# Reshaping a minibinder against a fimbrial protein

A methionine stands out among the alanines, serines and threonines on one β-sheet surface of a Vibrionaceae fimbrial protein. This protein was the target for an 85-residue helical minibinder. The structures and binding effects described here were inferred by computation, not observed in experiments.

Target sequence: MFNFKKSSLVSVLLMGMAASAGANAASNATVLWSGIVPTTSPSDALIITGQSGDTTALNGTITPSSDGVFESDTILLEAHVNDGDAATPVVGELTDANWTLTAASVTFDGIANPSQAVEVDVNGEKVAVGGVVSNAKTFSAKVKQTAVLPEAEVGGATVQASITVMADLV

Starting binder: SIFFLFAFLSVPSNASDEELRKLALEAFEKAKEEIKKNGLEKNFIYVAENMQKIVEQAKSKLPINLMLEPTKSFVELILEKIAQQ

Structure prediction before any mutation:
């Protein structure tokens, strides 16, 4: 587990994204487990939030086995209408979106293990990077590492996982 | 630009933070060029811009190696989309 001050980093990134978000961009988010940099970038039409419209709750945790096998907790993302605009977002009603998983990673002490098998489950189903979840109000994600890895390579390591998603109105 | 993206996937995590940050930022610029050139969905440009801002704004607060593998994952997606055309 990191001993850095993660909360201050999150605050800086979220403020920067809100101030500079583009007018017609799809909304997107980056979620980190055992890490640190949840961000959202609202569009004029759509805001991605965590649970219950919370824009600050995009972190999760991982407790890996000594062989590197793990299943993260689940992070719930929600799609909301933007009742404001990208520069001054106002979280509106929950709405259907088409979601795309645009990146996923797992590292042990900052290194992607060459033998790892990373899976992302979204809404109870496995989704590959590039995969689309259509017509959903929520994106409930967890990251898994399912391969038994050499303890010499991953035992005692700090594990980090991340995904990046984008969402567009249906 | 596409050659830079393939080379970027092989960048080791043990390079200096300054070098990794420079390479990641350049990878996002090249990815945006390839997205436009190949007519890929415009929303991929916005994802690249957002990830690029994370890398830029986190310089003093975030070890860049936390963004290296996410950047590689995004670049791999873009290269895959190009290959599917």
């Amino acid at each position: 587990m990191f001993n850095f001050k993660k909360s201050s980093l999150v605050s800086v990134l979220l403020m920067g994204m809100a101030a500079s978000a583009g007018a017609n961009a799809a909304s997107n988010a980056t979620v980190l487990w055992s890490g640190i940099v949840p961000t959202t970038s609202p569009s004029d039409a759509l805001i991605i939030t965590g649970q219950s419209g919370d824009t600050t709750a995009l972190n999760g945790t991982i407790t890996p086995s000594s062989d590197g096998v793990f299943e993260s907790d689940t992070i719930l993302l929600e799609a909301h209408v933007n009742d404001g605009d990208a520069a001054t977002p106002v979280v509106g009603e929950l709405t259907d979106a088409n979601w795309t998983l645009t990146a996923a990673s797992v590292t042990f002490d900052g290194i992607a293990n060459p033998s790892q098998a990373v899976e992302v489950d979204v809404n109870g189903e496995k989704v590959a990077v590039g995969g689309v979840v259509s017509n959903a109000k929520t994106f409930s994600a967890k990251v898994k590492q399912t391969a038994v890895l050499p303890e010499a390579e991953v035992g005692g390591a700090t594990v980090q996982a991340s995904i990046t998603v984008m969402a567009d109105l249906v | 630009s596409i050659f830079f993206l393939f080379a970027f996937l092989s960048v080791p995590s043990n390079a200096s933070d300054e070098e990794l940050r420079k390479l990641a930022l350049e990878a996002f610029e090249k990815a945006k060029e390839e997205i436009k050139k190949n007519g890929l969905e415009k929303n991929f440009i916005y994802v690249a811009e957002n990830m690029q801002k994370i890398v830029e704004q986190a310089k003093s607060k975030l070890p860049i190696n936390l963004m290296l593998e996410p950047t590689k994952s995004f670049v791999e997606l873009i290269l895959e989309k190009i290959a599917q055309q």

Every change was made in the binder, and each variant was built from and compared with the running best, initially the starting design.

## 1. Ile54Leu and Glu69Leu

Consider Ile54Leu with Glu69Leu: predicted affinity was sharply lowered. Ile54 in helix 3 had only grazed target Thr30, while Glu69 in helix 4 had rested against target Thr107 and Ala112. The variant could not be placed reliably, so its new contacts were unknown.

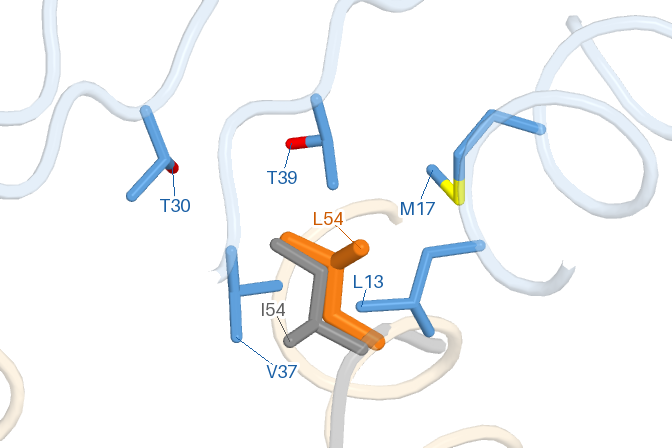
Ile54Leu laid onto the earlier pose, with the old side chain gray, the new one orange and target residues, including Met17 and Thr30, blue. Each close-up shows one of several predicted models, with close polar atoms joined by dashes; the text counts only contacts that most of the models share.

## 2. Glu41Phe and Ala58Tyr

Variant Glu41Phe/Ala58Tyr was predicted to be strongly affinity-lowering. It removed a negative charge near target Asp168, and Ala58 had no lasting contact to lose, so the old contacts did not explain the result. The binder's loops may have accommodated aromatic rings poorly.

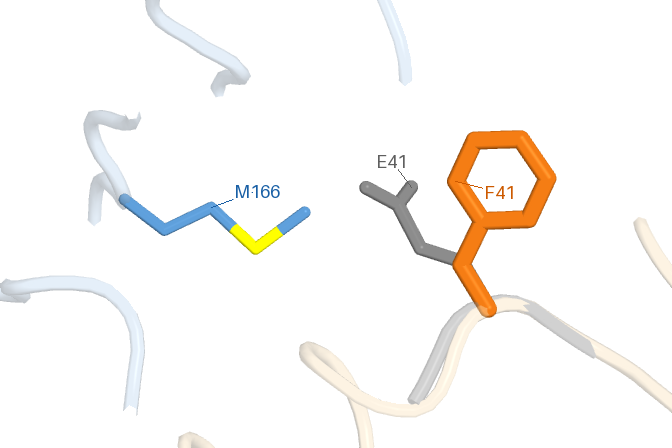
Glu41Phe overlaid on the earlier pose beside target Met166.

## 3. Lys61Leu and Leu66Gln

The Lys61Leu/Leu66Gln variant lost much of its predicted affinity. Of these helix 4 residues, only Leu66 had consistently touched the target, at Gln160. A polar amide may have been a poor substitute there, though no dependable pose emerged to show it.

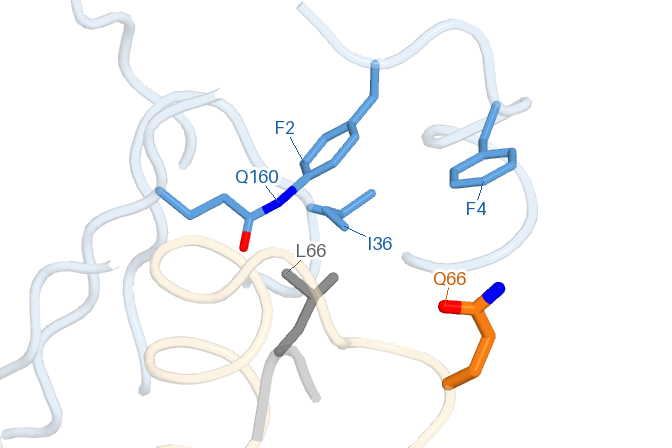
Leu66Gln overlaid on the earlier pose near target Ile36 and Gln160.

## 4. Glu41Trp, Lys61Ile and Phe74Tyr

With Glu41Trp, Lys61Ile and Phe74Tyr, computed affinity fell far below the running best. Lys61 had made no steady contact, and Phe74 had merely brushed target Thr102 and Ala103. An aromatic ring at binder position 41 again accompanied a loss, but its share could not be separated.

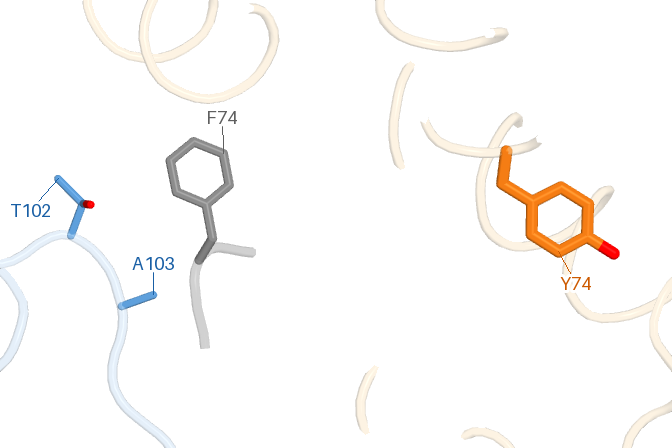
Phe74Tyr on the earlier pose, with target Thr102 and Ala103.

## 5. Asn43Thr, Tyr46Leu and Lys61Ile

Variant Asn43Thr/Tyr46Leu/Lys61Ile was modelled as severely affinity-lowering. In helix 3, Asn43 had hydrogen-bonded to target Asp168 and the backbone of Ala26, while Tyr46 had lain against target Asn24 and Ala25. Threonine's shorter reach might not have sustained those bonds.

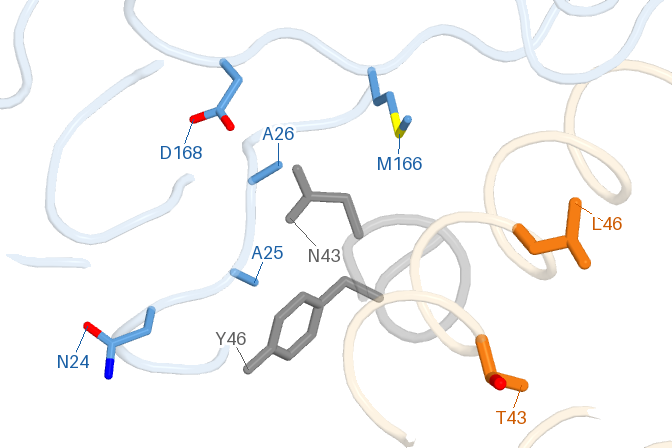
Asn43Thr and Tyr46Leu on the earlier pose, with target Asn24, Ala26 and Asp168.

## 6. Asn50Gln and Glu69Asn

The Asn50Gln/Glu69Asn variant suffered a large loss of predicted affinity. Asn50 in helix 3 had touched target Met17 and hydrogen-bonded to Asn28. Lengthening it could have misplaced its amide, while shortening Glu69 could have loosened contact with target Thr107 and Ala112.

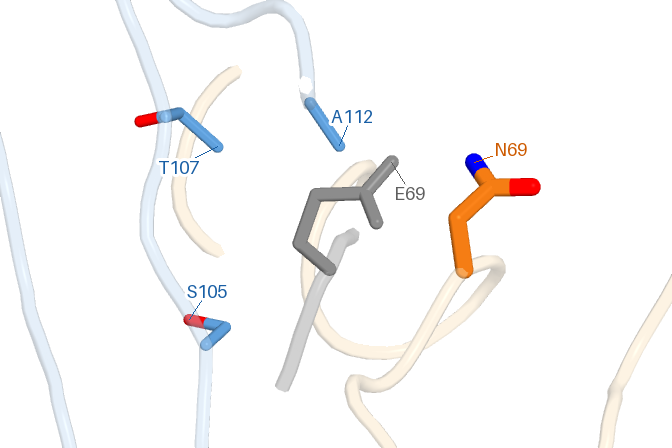
Glu69Asn on the earlier pose, near target Thr107 and Ala112.

## 7. Lys53Arg and Glu69Lys

Consider Lys53Arg with Glu69Lys: expected affinity dropped steeply. Binder position 53, which had leaned on target Met17, stayed positive, whereas position 69 reversed its charge. Glu69's target partners were uncharged, so no broken salt bridge across the interface explained the loss.

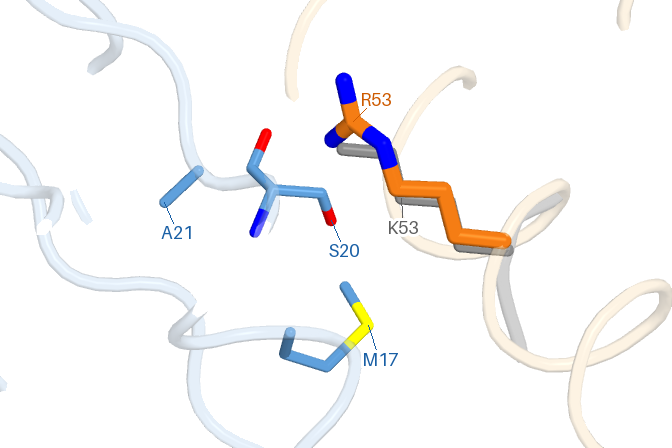
Lys53Arg on the earlier pose, beside target Met17, Ser20 and Ala21.

## 8. Asn43Ser, Tyr46Lys and Lys53Gly

Variant Asn43Ser/Tyr46Lys/Lys53Gly was computed to be heavily affinity-lowering. Helix 3 gave up the amide bonded to target Asp168, the ring against Asn24 and the side chain against Met17. Glycine may also have destabilized the helix.

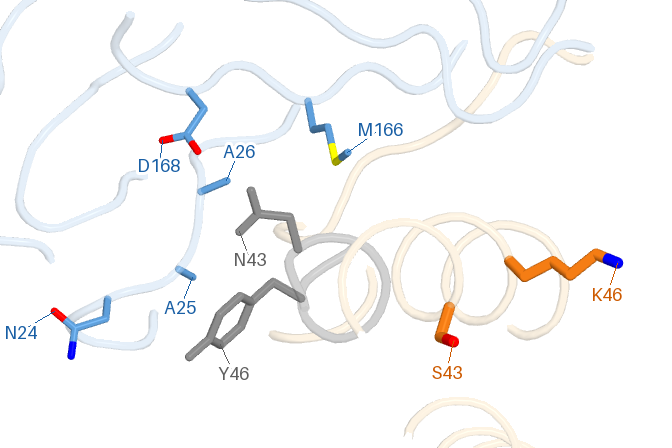
Tyr46Lys and Asn43Ser on the earlier pose, with target Asn24, Ala25 and Asp168.

## 9. Asn43Met and Leu77Asn

The Asn43Met/Leu77Asn variant lost a great deal of modelled affinity. Methionine could not reproduce Asn43's hydrogen bonds, and asparagine put a polar group where Leu77 of helix 4 had covered target Thr102, Val129 and Gly130. Either mismatch might have been responsible.

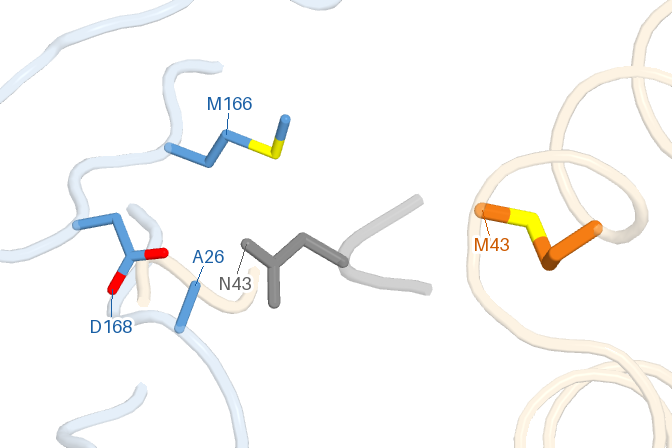
Asn43Met on the earlier pose, among target Ala26, Met166 and Asp168.

## 10. Val47Ser and Ala58Ile

With Val47Ser and Ala58Ile, predicted affinity was greatly reduced. Val47 in helix 3 had nestled against target Asn28, Thr102 and Met166. Small, polar serine probably covered that methionine less well, although the loop change at binder position 58 may have contributed.

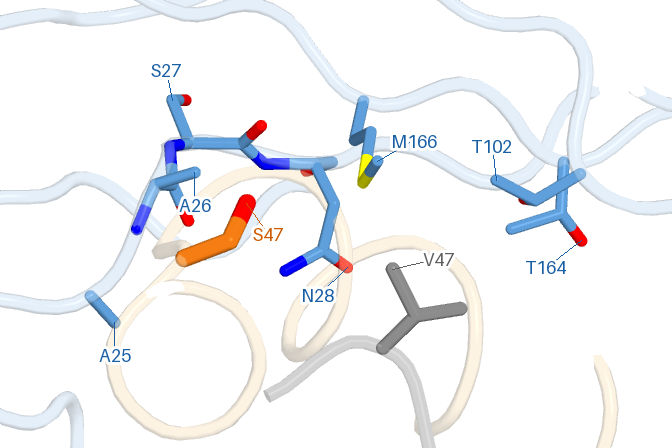
Val47Ser on the earlier pose, with target Asn28, Thr102 and Met166.

## 11. Leu66Met and Pro70Leu

Variant Leu66Met/Pro70Leu was predicted to be strongly affinity-enhancing and became the running best. Pro70 in helix 4 had touched only target Ser105, whereas Leu70 also reached Ala103, Ala104, Ser162 and Ile163. Met66 kept target Gln160 and added Leu32 and Ile36. The pose shifted, bringing binder Asn65 onto target Gly110 and taking binder Asn50 off target Met17.

Leucine plausibly filled the space above the sheet's small side chains, and removing proline may have steadied the helix. Neither change was tested alone.

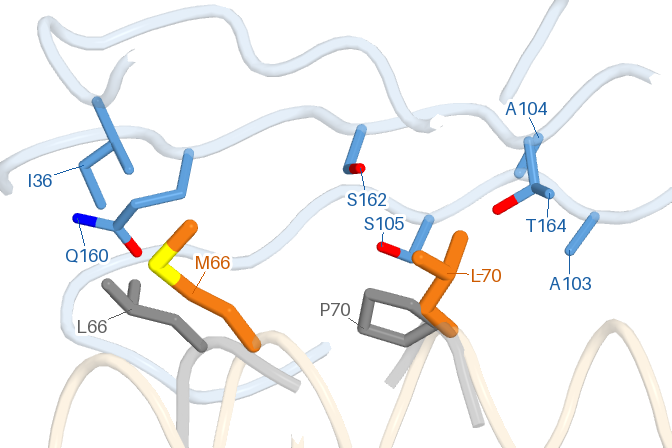
Pro70Leu and Leu66Met with target Ile36, Ala103, Ser105, Gln160 and Ser162.

## 12. Asn38His, Pro63Gln and Met66Leu

The Asn38His/Pro63Gln/Met66Leu variant gained predicted affinity, and all three changes were carried forward. The restored Leu66 left target Leu32 and Ile36, lay against Ser105, Thr107, Gln160, Ala161 and Ser162, and hydrogen-bonded through its backbone to Ser105. His38 in helix 2 made no lasting contact, and Gln63 only skimmed target Gln160.

Elsewhere, binder Leu62 met target Asp109 and Thr158, and binder Asn65 hydrogen-bonded to the target's Gly110 backbone, while Asn43 lost its bond to target Ala26. Removing another proline may have let helix 4 settle closer, though that change was not isolated.

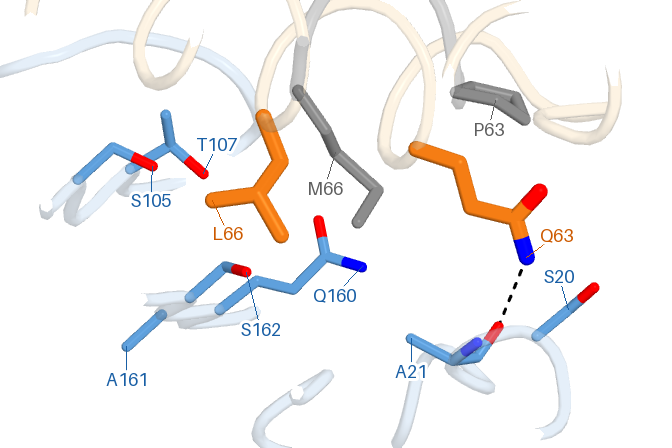
Met66Leu and Pro63Gln with target Ser105, Thr107, Gln160 and Ser162.

## 13. Asn43Tyr, Lys59Val and Ser73Tyr

Consider Asn43Tyr, Lys59Val and Ser73Tyr: computed affinity fell far below the new running best. Ser73 in helix 4 had touched target Ala103 and hydrogen-bonded to the Ala104 backbone, while Asn43 had bonded to target Asp168. Loop residue Lys59 had no steady partner. Tyrosine may have been too bulky for either polar contact.

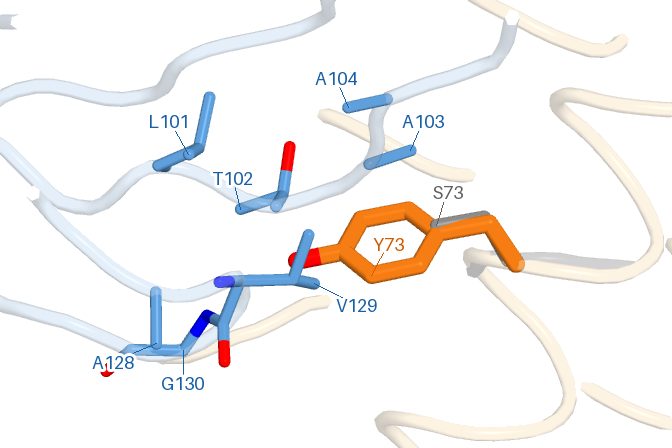
Ser73Tyr on the earlier pose, near target Ala103, Ala104 and Val129.

## 14. Phe44Leu, Leu70Phe and Ser73Pro

Variant Phe44Leu/Leu70Phe/Ser73Pro was modelled as sharply affinity-lowering, with no reliable pose. It removed the ring that had covered target Thr102 and Met166, enlarged binder position 70 and replaced Ser73's hydrogen-bonding side chain with a helix breaker. Any of these could have disrupted the fit.

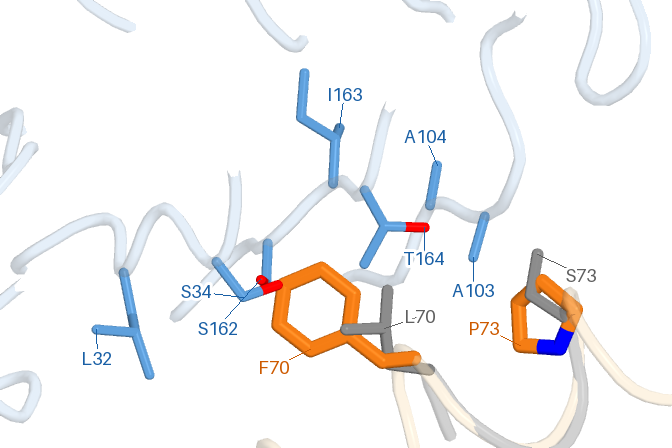
Leu70Phe and Ser73Pro on the earlier pose, with target Ala103, Ala104 and Thr164.

## 15. Met51Arg and Glu69Trp

The Met51Arg/Glu69Trp variant lost much of its expected affinity. Met51 in helix 3 had rested on target Thr164, where arginine may have buried an unpaired charge. Tryptophan may also have fitted poorly in Glu69's place beside target Thr107 and Ala112.

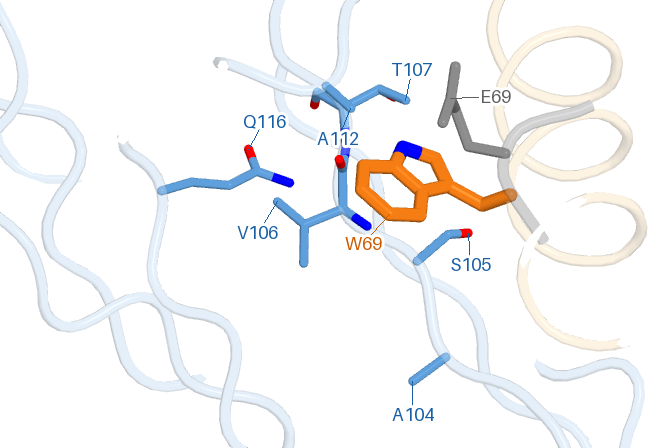
Glu69Trp on the earlier pose, near target Ser105, Thr107 and Ala112.

## 16. Glu41Lys and Gln63Met

With Glu41Lys and Gln63Met, predicted affinity was neither clearly raised nor lowered, and the running best stayed. Lys41 removed the like-charge pairing with target Asp168 but scarcely reached it. Met63 traded a glancing contact with target Gln160 for Leu32 and Ile36. These contacts looked favorable, yet brought no evident net benefit.

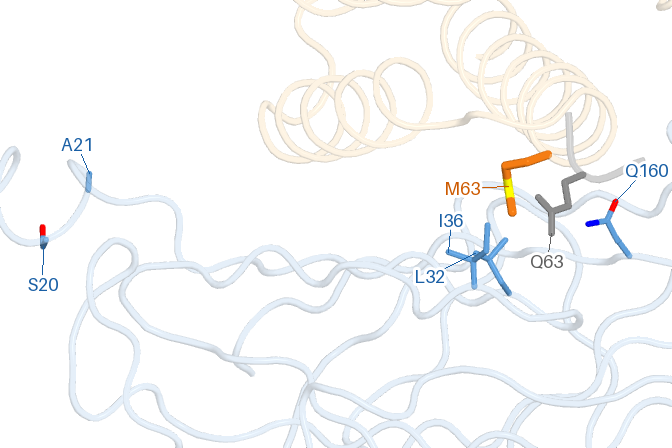
Gln63Met with target Leu32, Ile36 and Gln160.

## 17. Leu62Asn and Leu70Val

Variant Leu62Asn/Leu70Val was predicted to be affinity-lowering and was not kept. Asn62 held on to target Asp109 but lost Thr158. Val70 only grazed target Ala103, Ser105, Ser162 and Thr164, and binder Leu66 lost its contact and hydrogen bond with target Ser105. Valine seemed too short to span the strands, although Asn62 may have shared the blame.

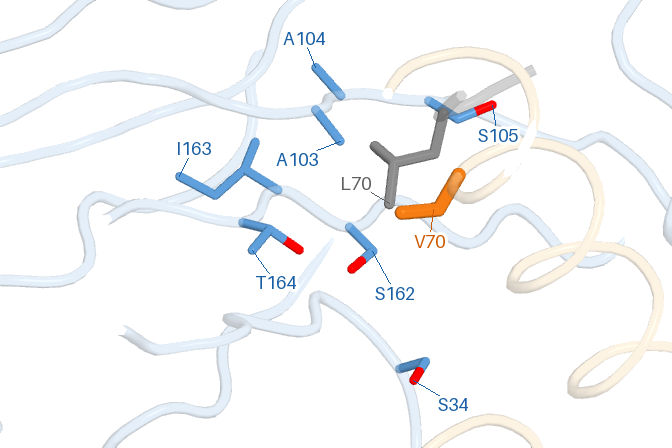
Leu70Val with target Ala103, Ser105, Ser162 and Thr164.

## The resulting design

Variant 12 was the overall best, with predicted affinity far above the start. Because position 66 had returned to leucine, its net changes were Asn38His, Pro63Gln and Pro70Leu. Its interface was modelled with confidence.

Final binder: SIFFLFAFLSVPSNASDEELRKLALEAFEKAKEEIKKHGLEKNFIYVAENMQKIVEQAKSKLQINLMLELTKSFVELILEKIAQQ

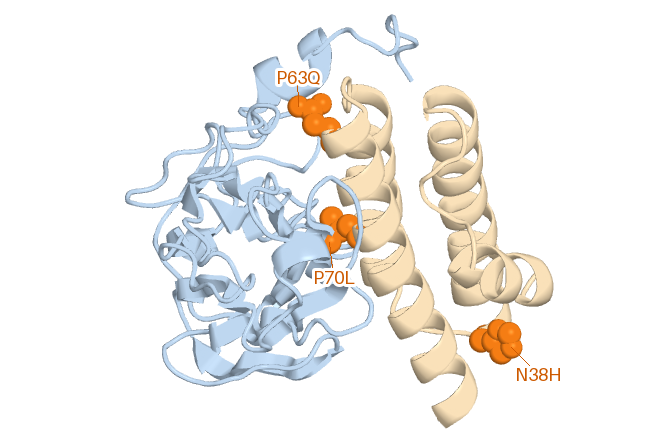
The whole final complex, with the target pale blue, the binder pale orange and the side chains that differ from the start as orange spheres.

## What this target wants from a binder

The predictions favored a proline-free helix 4 laying leucines across the target's sheet and neighboring loops. Binder Leu70 spanned the strands carrying target Ala103 and Ser162, flanked by binder Leu62, Leu66 and Leu77. From helix 3, nonpolar Phe44 and Val47 covered target Thr102 and Met166, and Met51 met target Thr164.

They also favored compact hydrogen-bonding side chains: binder Asn43 for target Asp168, and binder Asn65 and Ser73 for the target backbone at Gly110 and Ala104. Binder Glu69 was best retained, since every variant replacing it fared far worse.

The computed outcomes argued against replacing Asn43 or Ser73, placing aromatic rings at binder position 41, making the nonpolar contacts polar, or exchanging Leu70 for valine or phenylalanine. Because every variant combined changes, each of these preferences remains an inference.